# Tuning a minibinder against endoribonuclease YbeY

The target was endoribonuclease YbeY from Bacillota.

Target sequence: MELYINNEQTKFDAAGLEALVNQVVETGLGVLQISGPVEVSVTFVDNDTIRDLNRDYRGIDEATDVLSFALEEGEEFFQPEGAPRVLGDIVISLERAYEQSAEYNHSFEREVGYLTAHGLLHLLGYDHETDQEKQEMRVLEERIMAELNLTRD

Starting minibinder, 90 residues: SFLAQSNNLWVRLIMLDLLYDLYQFRREYPDPHGLLEKFEEAAARMRRKVEERAAGLSEELREQARRLAEEILEEAERQVRRWQEEAEAQ

The predicted pose of the binder on its target:
Amino acid sequence: MELYINNEQTKFDAAGLEALVNQVVETGLGVLQISGPVEVSVTFVDNDTIRDLNRDYRGIDEATDVLSFALEEGEEFFQPEGAPRVLGDIVISLERAYEQSAEYNHSFEREVGYLTAHGLLHLLGYDHETDQEKQEMRVLEERIMAELNLTRD
Amino acid sequence: SFLAQSNNLWVRLIMLDLLYDLYQFRREYPDPHGLLEKFEEAAARMRRKVEERAAGLSEELREQARRLAEEILEEAERQVRRWQEEAEAQ
């Protein structure tokens, strides 16, 4: 696994979040039974930046908590021999995570971990448009968080 | 990977978009015979898209996006050429 973590915001201290994100991604790939070398990038932003991305790439001019930009599976065309499979980018607003952690009455770290797991599922093609899809994603997210002892009490 | 060569989010997203376009190209044209000519046409369109998406960036970031896009397209061209040559050798 190759994980790249970028901090593009200054409102929140990201110390310790890189280790957390690494644990969540590694655990999530294990839970999802993803084999072979993969590359994932995670970027921390603020609400203004993620609103711009949501507008420019989704047509929704609102801040959101996480966006995933997936590279579709199966393209050998672009992977040099021996290179890891590129899954894509997860973009997390730490500002929105902080707001949601207070709203949901749990830690900031738990919220960042949850959004990381959620974003990873989206990179791998999971969706939440139907009730069945929402339930499937929730079960997987809870399993990932439980293995890391980040569930709510 | 090419995405790891930039720490700027906007440049990374432009590059990810280019990678997706290359993936779609290969799915659209699975037959390797004559693929290089079709690739050259698609690559020209992809270069224009990179320029358009980079237009709002600083000059430094636009140059970075161009450089990375050319690296990606050159690698893709090498792969297309290899596939065409292999098919013609069979």

Every statement about binding here rests on a prediction, with structures and outcomes alike computed rather than measured.

## The N-terminal loop and the contacts with target F77 and F78

The first design carried F2H+I72V, and its predicted binding was about the same as that of the starting sequence, which served as the baseline. Binder F2, in the N-terminal loop, and I72, in helix 3, had both rested against target F78. The smaller V72 kept that contact, while the more polar H2 found no lasting partner, suggesting that the phenylalanine contact was dispensable in this pose. Neither substitution was carried forward.

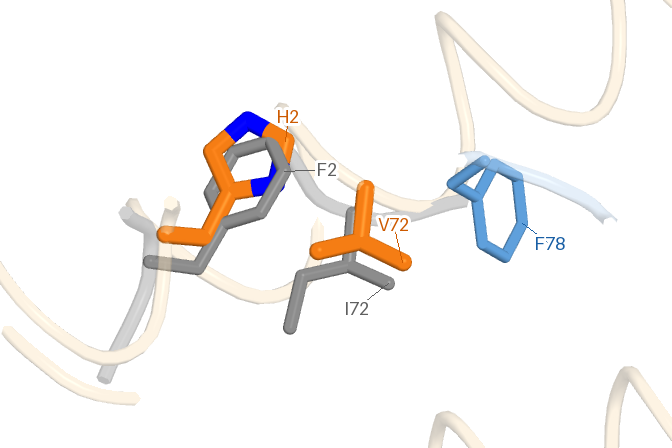
F2H+I72V beside target F78, with the old side chains in gray, the new ones in orange and the target in blue. Each close-up shows one of several predicted models, with close polar atoms joined by dashes; the text goes by what most predictions agree on, which may be fewer bonds.

Relative to the baseline, S1K+N8V was predicted to strongly disfavor complex formation. In the binder's loop, S1 had donated or accepted a hydrogen bond at target E39, and N8 had grazed target E8. The variant could not be placed reliably on the target, so there were no new contacts to explain the loss or to assign it to either substitution.

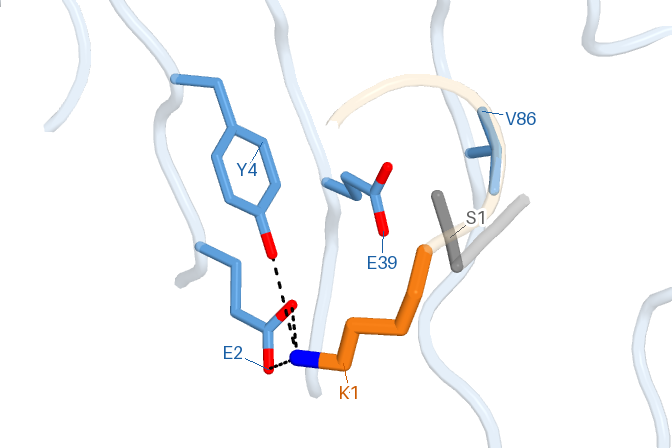
S1K, shown with target E2, Y4, E39 and V86.

According to the prediction, L3A+L16V bound about as well as the baseline and was not kept. Binder L3 had only brushed target E39 and V86, and alanine made no stable contact. In helix 1, V16 retained leucine's contact with target L71 and added F69. Elsewhere, binder L13, D17 and R53 gained contacts, while A4 lost target Y4 and L9 lost target V91. The gains and losses may have offset one another.

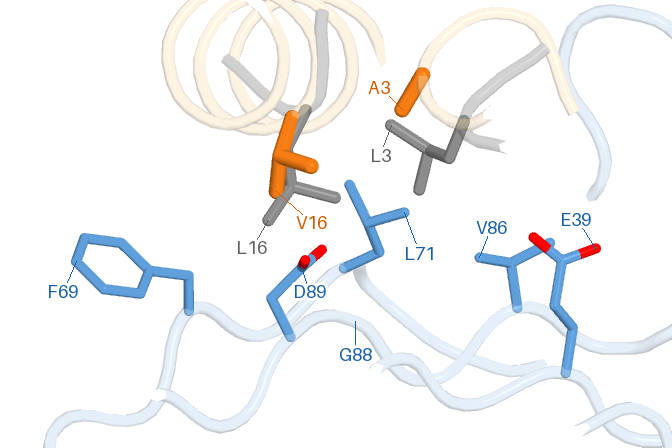
L3A+L16V, shown with target E39, F69, L71, V86, G88 and D89.

V80Y underperformed the baseline in predicted binding. Valine at this helix 3 position had packed against target F77, whereas the larger tyrosine hardly met it. New contacts from binder L3 to target V86 and from binder R12 to target T43 did not make up the difference. A compact side chain probably fitted beside the target's ring more easily than a bulky, hydroxyl-bearing one.

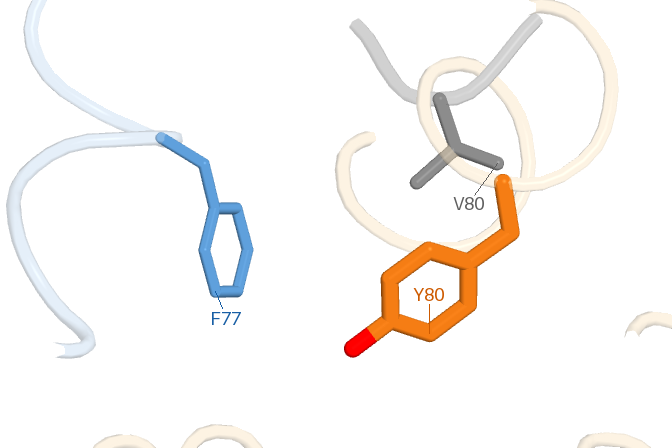
V80Y beside target F77.

## Helix 1 and the loop leading into it

L9S seemed to hurt predicted binding badly. Binder L9, near the start of helix 1, had nestled against T43 and V91 on the target's strands, and with serine there the complex had no dependable arrangement. Serine is short and polar, so it probably could not cover the nonpolar surface that leucine had buried. Because this substitution came alone, the loss could be traced to position 9.

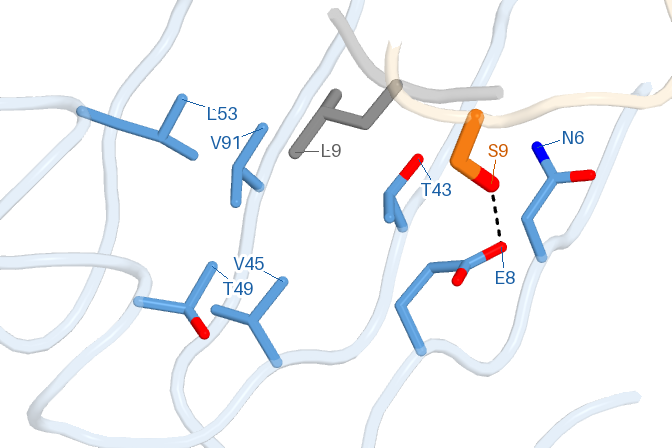
L9S, shown with target residues including T43, V45, L53 and V91.

With S1Y+L19S, the modelled complex seemed more loosely bound. Binder Y1 still hydrogen-bonded to target E39, now through the backbone, and also leaned on target A83. In helix 1, L19 had packed against target L71 and F78, but serine only skimmed L71 and E75. The loss of hydrophobic packing was a plausible cause, although the two substitutions were not separated.

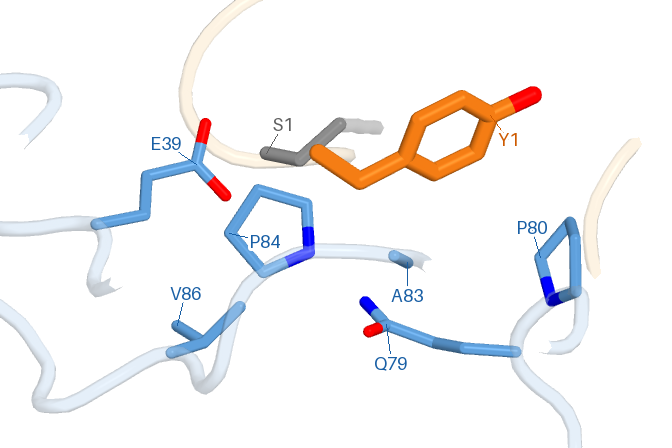
S1Y, shown with target residues including E39, A83 and V86.

For N8Q+L16V, the predicted change in binding was a decrease. Binder Q8 lost asparagine's light touch on target E8, while V16 again met target F69 and L71. Binder F2 also came off target F78, and L9 off target V91, despite gains elsewhere. Since L16V had been tolerated alongside L3A, suspicion fell on N8Q or on this particular pairing, but the faint original contact at position 8 explained little.

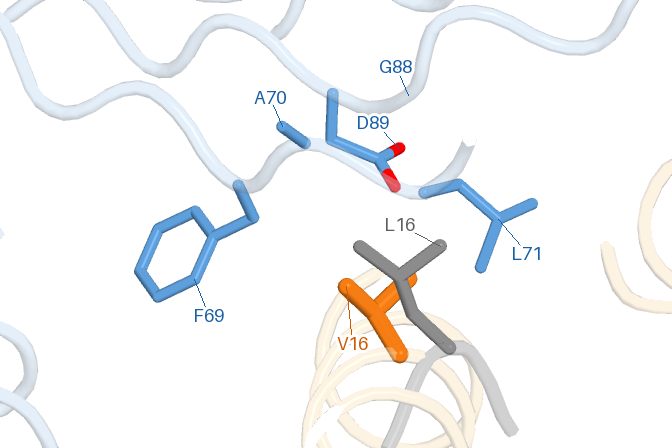
L16V, shown with target F69, A70, L71, G88 and D89.

Compared with the baseline, R12K was computed to make complex formation far less favorable. Binder R12, in helix 1, had formed a salt bridge with target D89 and a hydrogen bond with target S41. The lysine variant yielded no trustworthy placement, even though it kept the positive charge. The site probably depended on arginine's reach and its flat guanidinium group, which can donate hydrogen bonds to several partners at once.

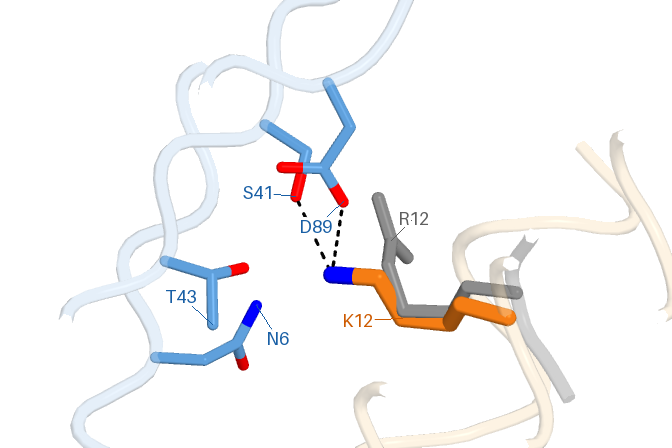
R12K, shown with target N6, S41, T43 and D89.

The A4V+R27P variant was predicted to bind much like the baseline. Binder V4 lay against target Y4 just as alanine had, and P27 gave up only a marginal contact between R27 and target E72. Proline often disrupts helices, but it may have been tolerated this late in helix 1. Binder F25 and F39 gained contacts with target F78, while R26 and A76 lost theirs with target F77. The starting sequence remained the baseline.

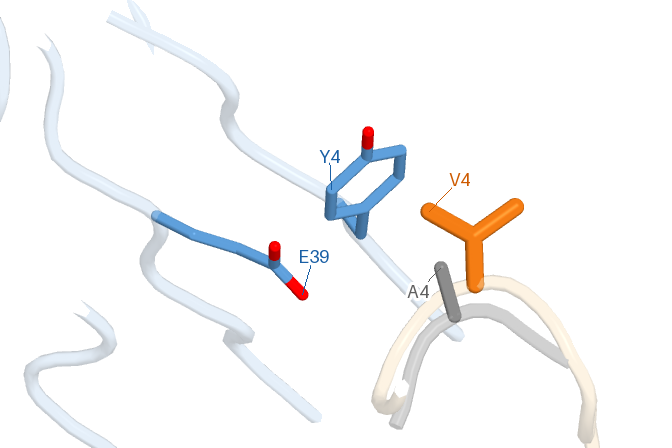
A4V beside target Y4 and E39.

## Helix 3 and the target loop at F78 and Q79

I72R outperformed the baseline in predicted binding by a wide margin. Isoleucine had offered only nonpolar packing against target F78, whereas arginine hydrogen-bonded to the backbone of F78 and to target Q79. Loops often leave backbone groups available, and a long side chain tipped with hydrogen-bond donors is well suited to reach them.

The pose also shifted. Binder F2 left target F78 for E39 and V86, binder L3 gained target Y4, and binder R12 lost its hydrogen bond to target S41. The benefit may therefore have come from the new seating as well as from the new bonds. I72R was carried forward as the baseline.

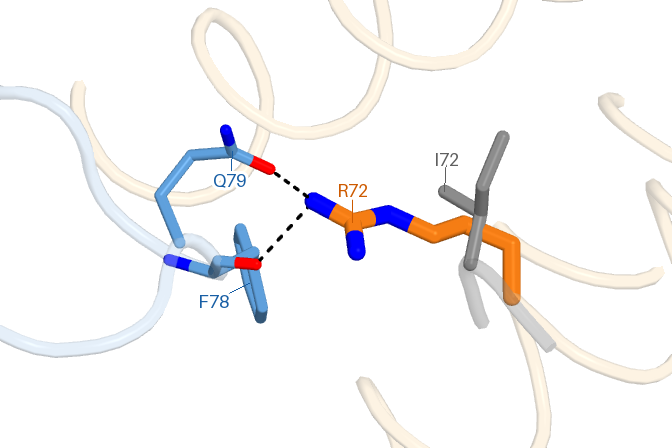
I72R beside target F78 and Q79.

## The binding face of helix 1

R12E appeared to do severe harm to predicted binding. In the shifted pose, binder R12 had formed salt bridges with target E8 and D89, hydrogen-bonded to T43 and rested on N6. With glutamate, no convincing complex emerged. A negative charge between two acidic target residues would be expected to repel both, and the earlier lysine result suggested that arginine's shape mattered along with its charge.

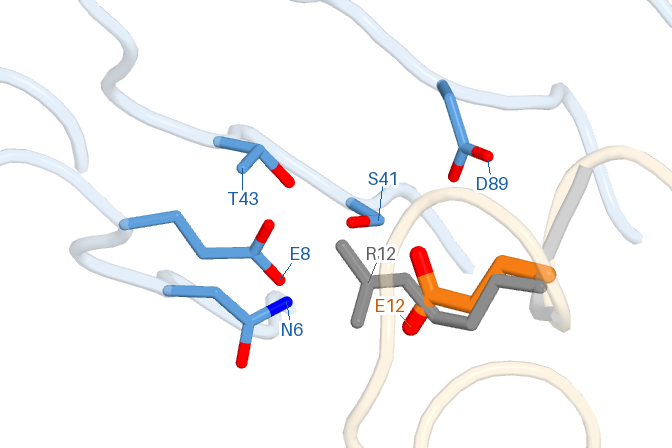
R12E, shown with target N6, E8, S41, T43 and D89.

With L13R+I14L, the complex was predicted to be much more loosely bound. Binder L13 had packed against the rings of target Y57 and F69, and arginine exchanged that packing for a salt bridge with target D89. Binder I14 had only grazed target Y57, and L14 had no consistent partner. Nearby, binder L9 lost contacts with target E8 and V91. The new salt bridge apparently could not repay what was lost.

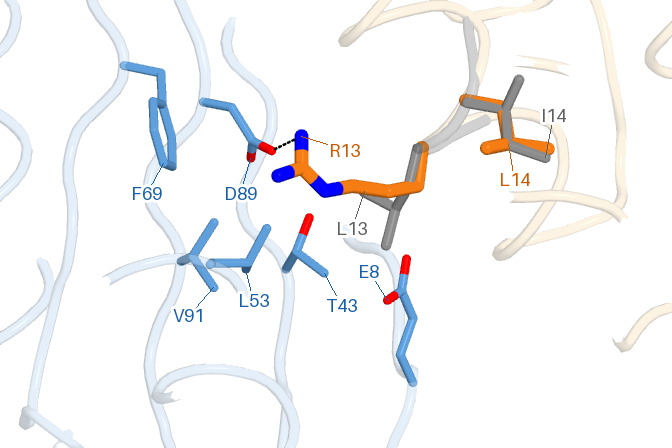
L13R+I14L, with the old binder laid onto the new pose, shown with target residues including L53, F69 and D89.

Y20R+Y23R brought a decrease in predicted binding. Binder Y20 had lain against target L71, and Y23 against target E76 and F77. Both arginines found partners: R20 hydrogen-bonded to the backbone of target A70, and R23 formed a salt bridge with target E75. Although this target loop is rich in glutamates, those polar contacts may have been worth less than the aromatic packing they replaced. The share of each substitution remained unknown.

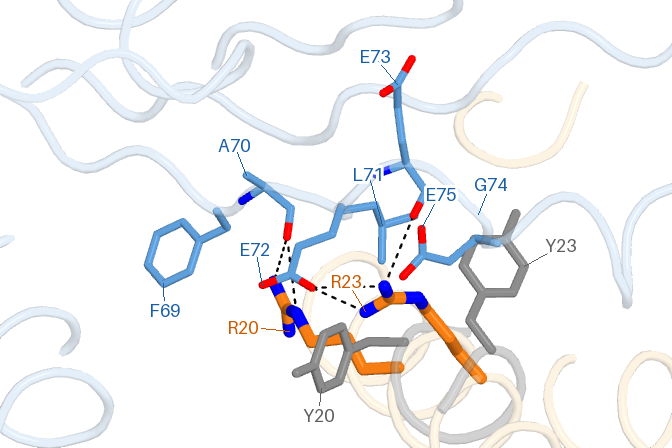
Y20R+Y23R along the target stretch from F69 to E75.

Relative to the baseline, L13R alone was predicted to disfavor complex formation sharply, so the earlier loss did not require I14L. This time binder R13 stayed against target Y57 and F69, as leucine had, but neighboring binder R12 lost its salt bridges to target E8 and D89. Across both designs, the likely lesson was that this aromatic patch accommodated a long, charged side chain only at a cost to nearby contacts.

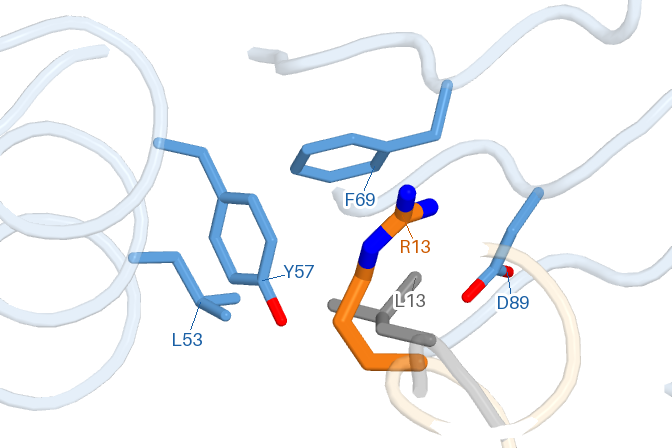
L13R, shown with target L53, Y57, F69 and D89.

According to the prediction, L9V+D17E bound the target better than the baseline. Binder V9 kept the backbone hydrogen bond to target E8 and the packing on T43, and it lay against E8 and L53 in place of V91. Binder D17 had lacked a stable contact, while the longer E17 just reached target Y57. Binder W10, Y23 and R72 also gained packing on target D56, Q79 and F78, respectively.

Unlike serine, valine kept position 9 hydrophobic, and its smaller size may have let the helix settle differently. Neither substitution was tested alone, so neither could take the credit. Both joined I72R in the baseline.

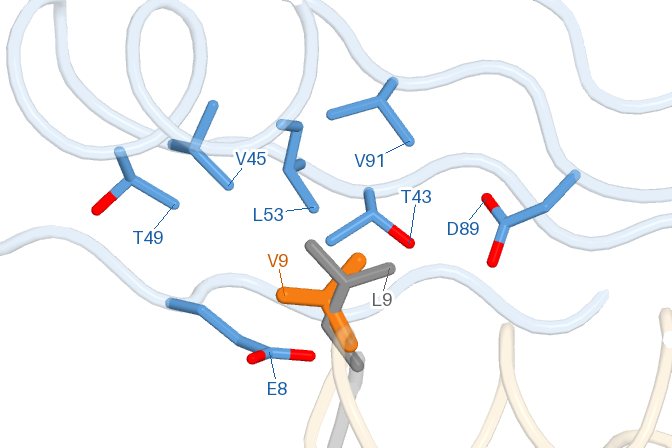
L9V, shown with target residues including E8, T43, L53 and V91.

## The surface around target Y4, E8 and V86

F2R+N8H fell short of the baseline in predicted binding. Binder F2 had made a backbone hydrogen bond to target E39 and packed against V86, whereas R2 held no steady contact. Binder H8 gained a backbone hydrogen bond to target E8, where asparagine had made only a glancing contact, but binder S1 and L3 both lost target Y4. The N-terminus appeared to have loosened, which may have outweighed the added packing along helix 1.

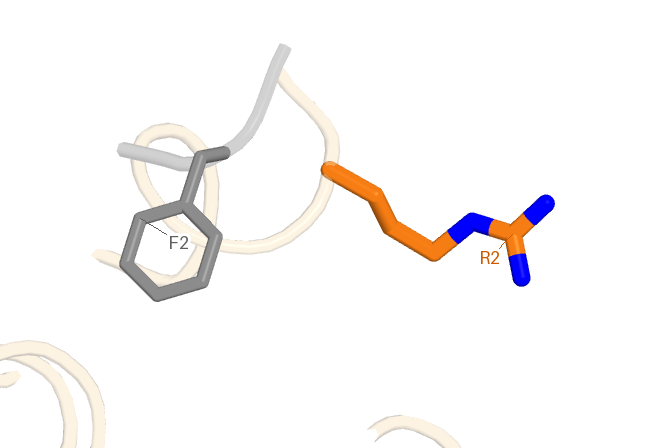
F2R, with the old binder laid onto the new pose and no target residue near enough to be drawn.

L3S+V9G seemed to hurt predicted binding greatly. In the baseline, binder L3 lay among target Y4, E39, V40, S41 and V86, and binder V9 covered target E8, T43 and L53. The variant could not be positioned with confidence. Both substitutions removed hydrophobic surface, and glycine may also have destabilized the start of helix 1, so either or both could have been responsible.

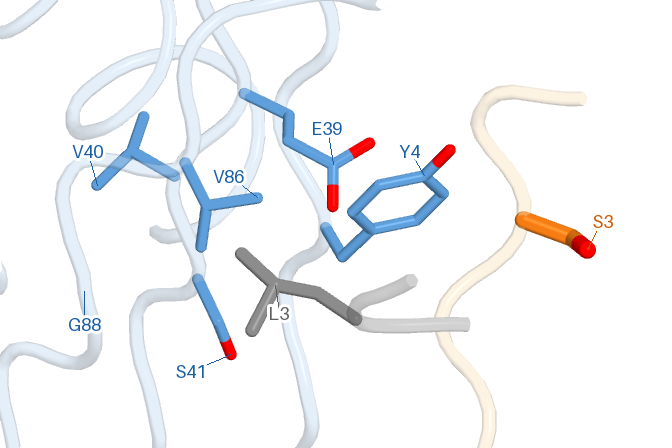
L3S, with the variant laid onto the earlier design's pose, shown with target residues including Y4, E39, V40, S41 and V86.

With L19F, the modelled complex seemed far more loosely bound. Binder L19 had fitted against target L71, Q79 and V86, and phenylalanine kept the first two but lost V86. Binder S1, Y20 and Y23 also lost packing on target Y4, L71 and E76, respectively. The rigid ring was probably too bulky for the space. Together with the earlier design containing L19S, this suggested a preference for a medium-sized hydrophobic side chain.

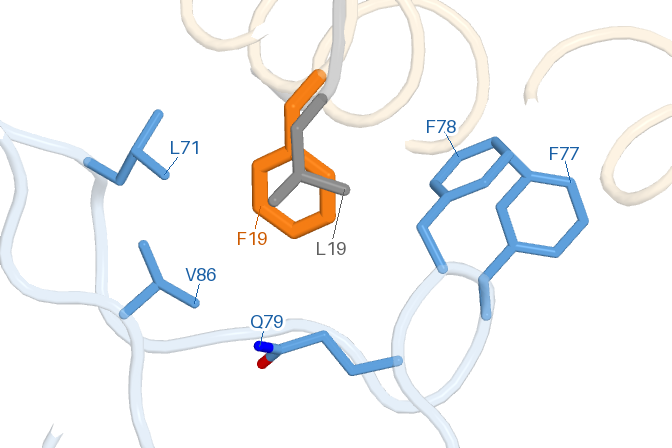
L19F, shown with target L71, F77, F78, Q79 and V86.

## The interface as a whole

The best design overall was L9V+D17E+I72R. It was predicted to bind far better than the starting sequence, and its interface was modelled with confidence.

Final sequence: SFLAQSNNVWVRLIMLELLYDLYQFRREYPDPHGLLEKFEEAAARMRRKVEERAAGLSEELREQARRLAEERLEEAERQVRRWQEEAEAQ

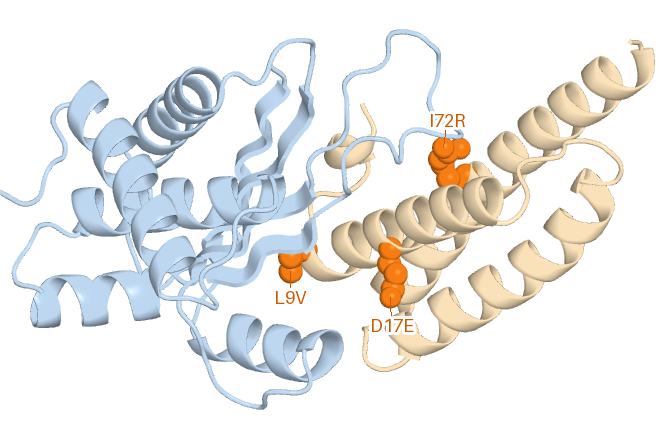
The whole final complex, with the target in pale blue, the binder in pale orange and the side chains that differ from the start as orange spheres.

The predictions favored a largely hydrophobic face on binder helix 1, built around an arginine at position 12 that bridged target E8 and D89. Position 9 suited an aliphatic side chain against target T43, with valine in the best design alongside E17. Leucine was favored at position 13, against target Y57 and F69, and at position 19, against target L71 and V86. Tyrosines at positions 20 and 23 fared better than a pair of arginines.

Other parts of the binder flanked that face. In the final pose, the N-terminal loop, especially L3, lay across target Y4, E39 and V86. Binder helices 1 and 3 surrounded target F78, and the clearest predicted gain came from an arginine at position 72 that hydrogen-bonded to this target loop.

The predictions argued against lysine or glutamate at binder position 12, serine at 9, arginine at 13, phenylalanine at 19 and tyrosine at 80. Designs that put glycine at 9 or serine at 19, or that replaced N8, also lost ground, though always with a second substitution present. Overall, they favored well-fitted nonpolar side chains on the target's hydrophobic patches, with arginine placed where it could make several polar contacts without disturbing the packing of helix 1.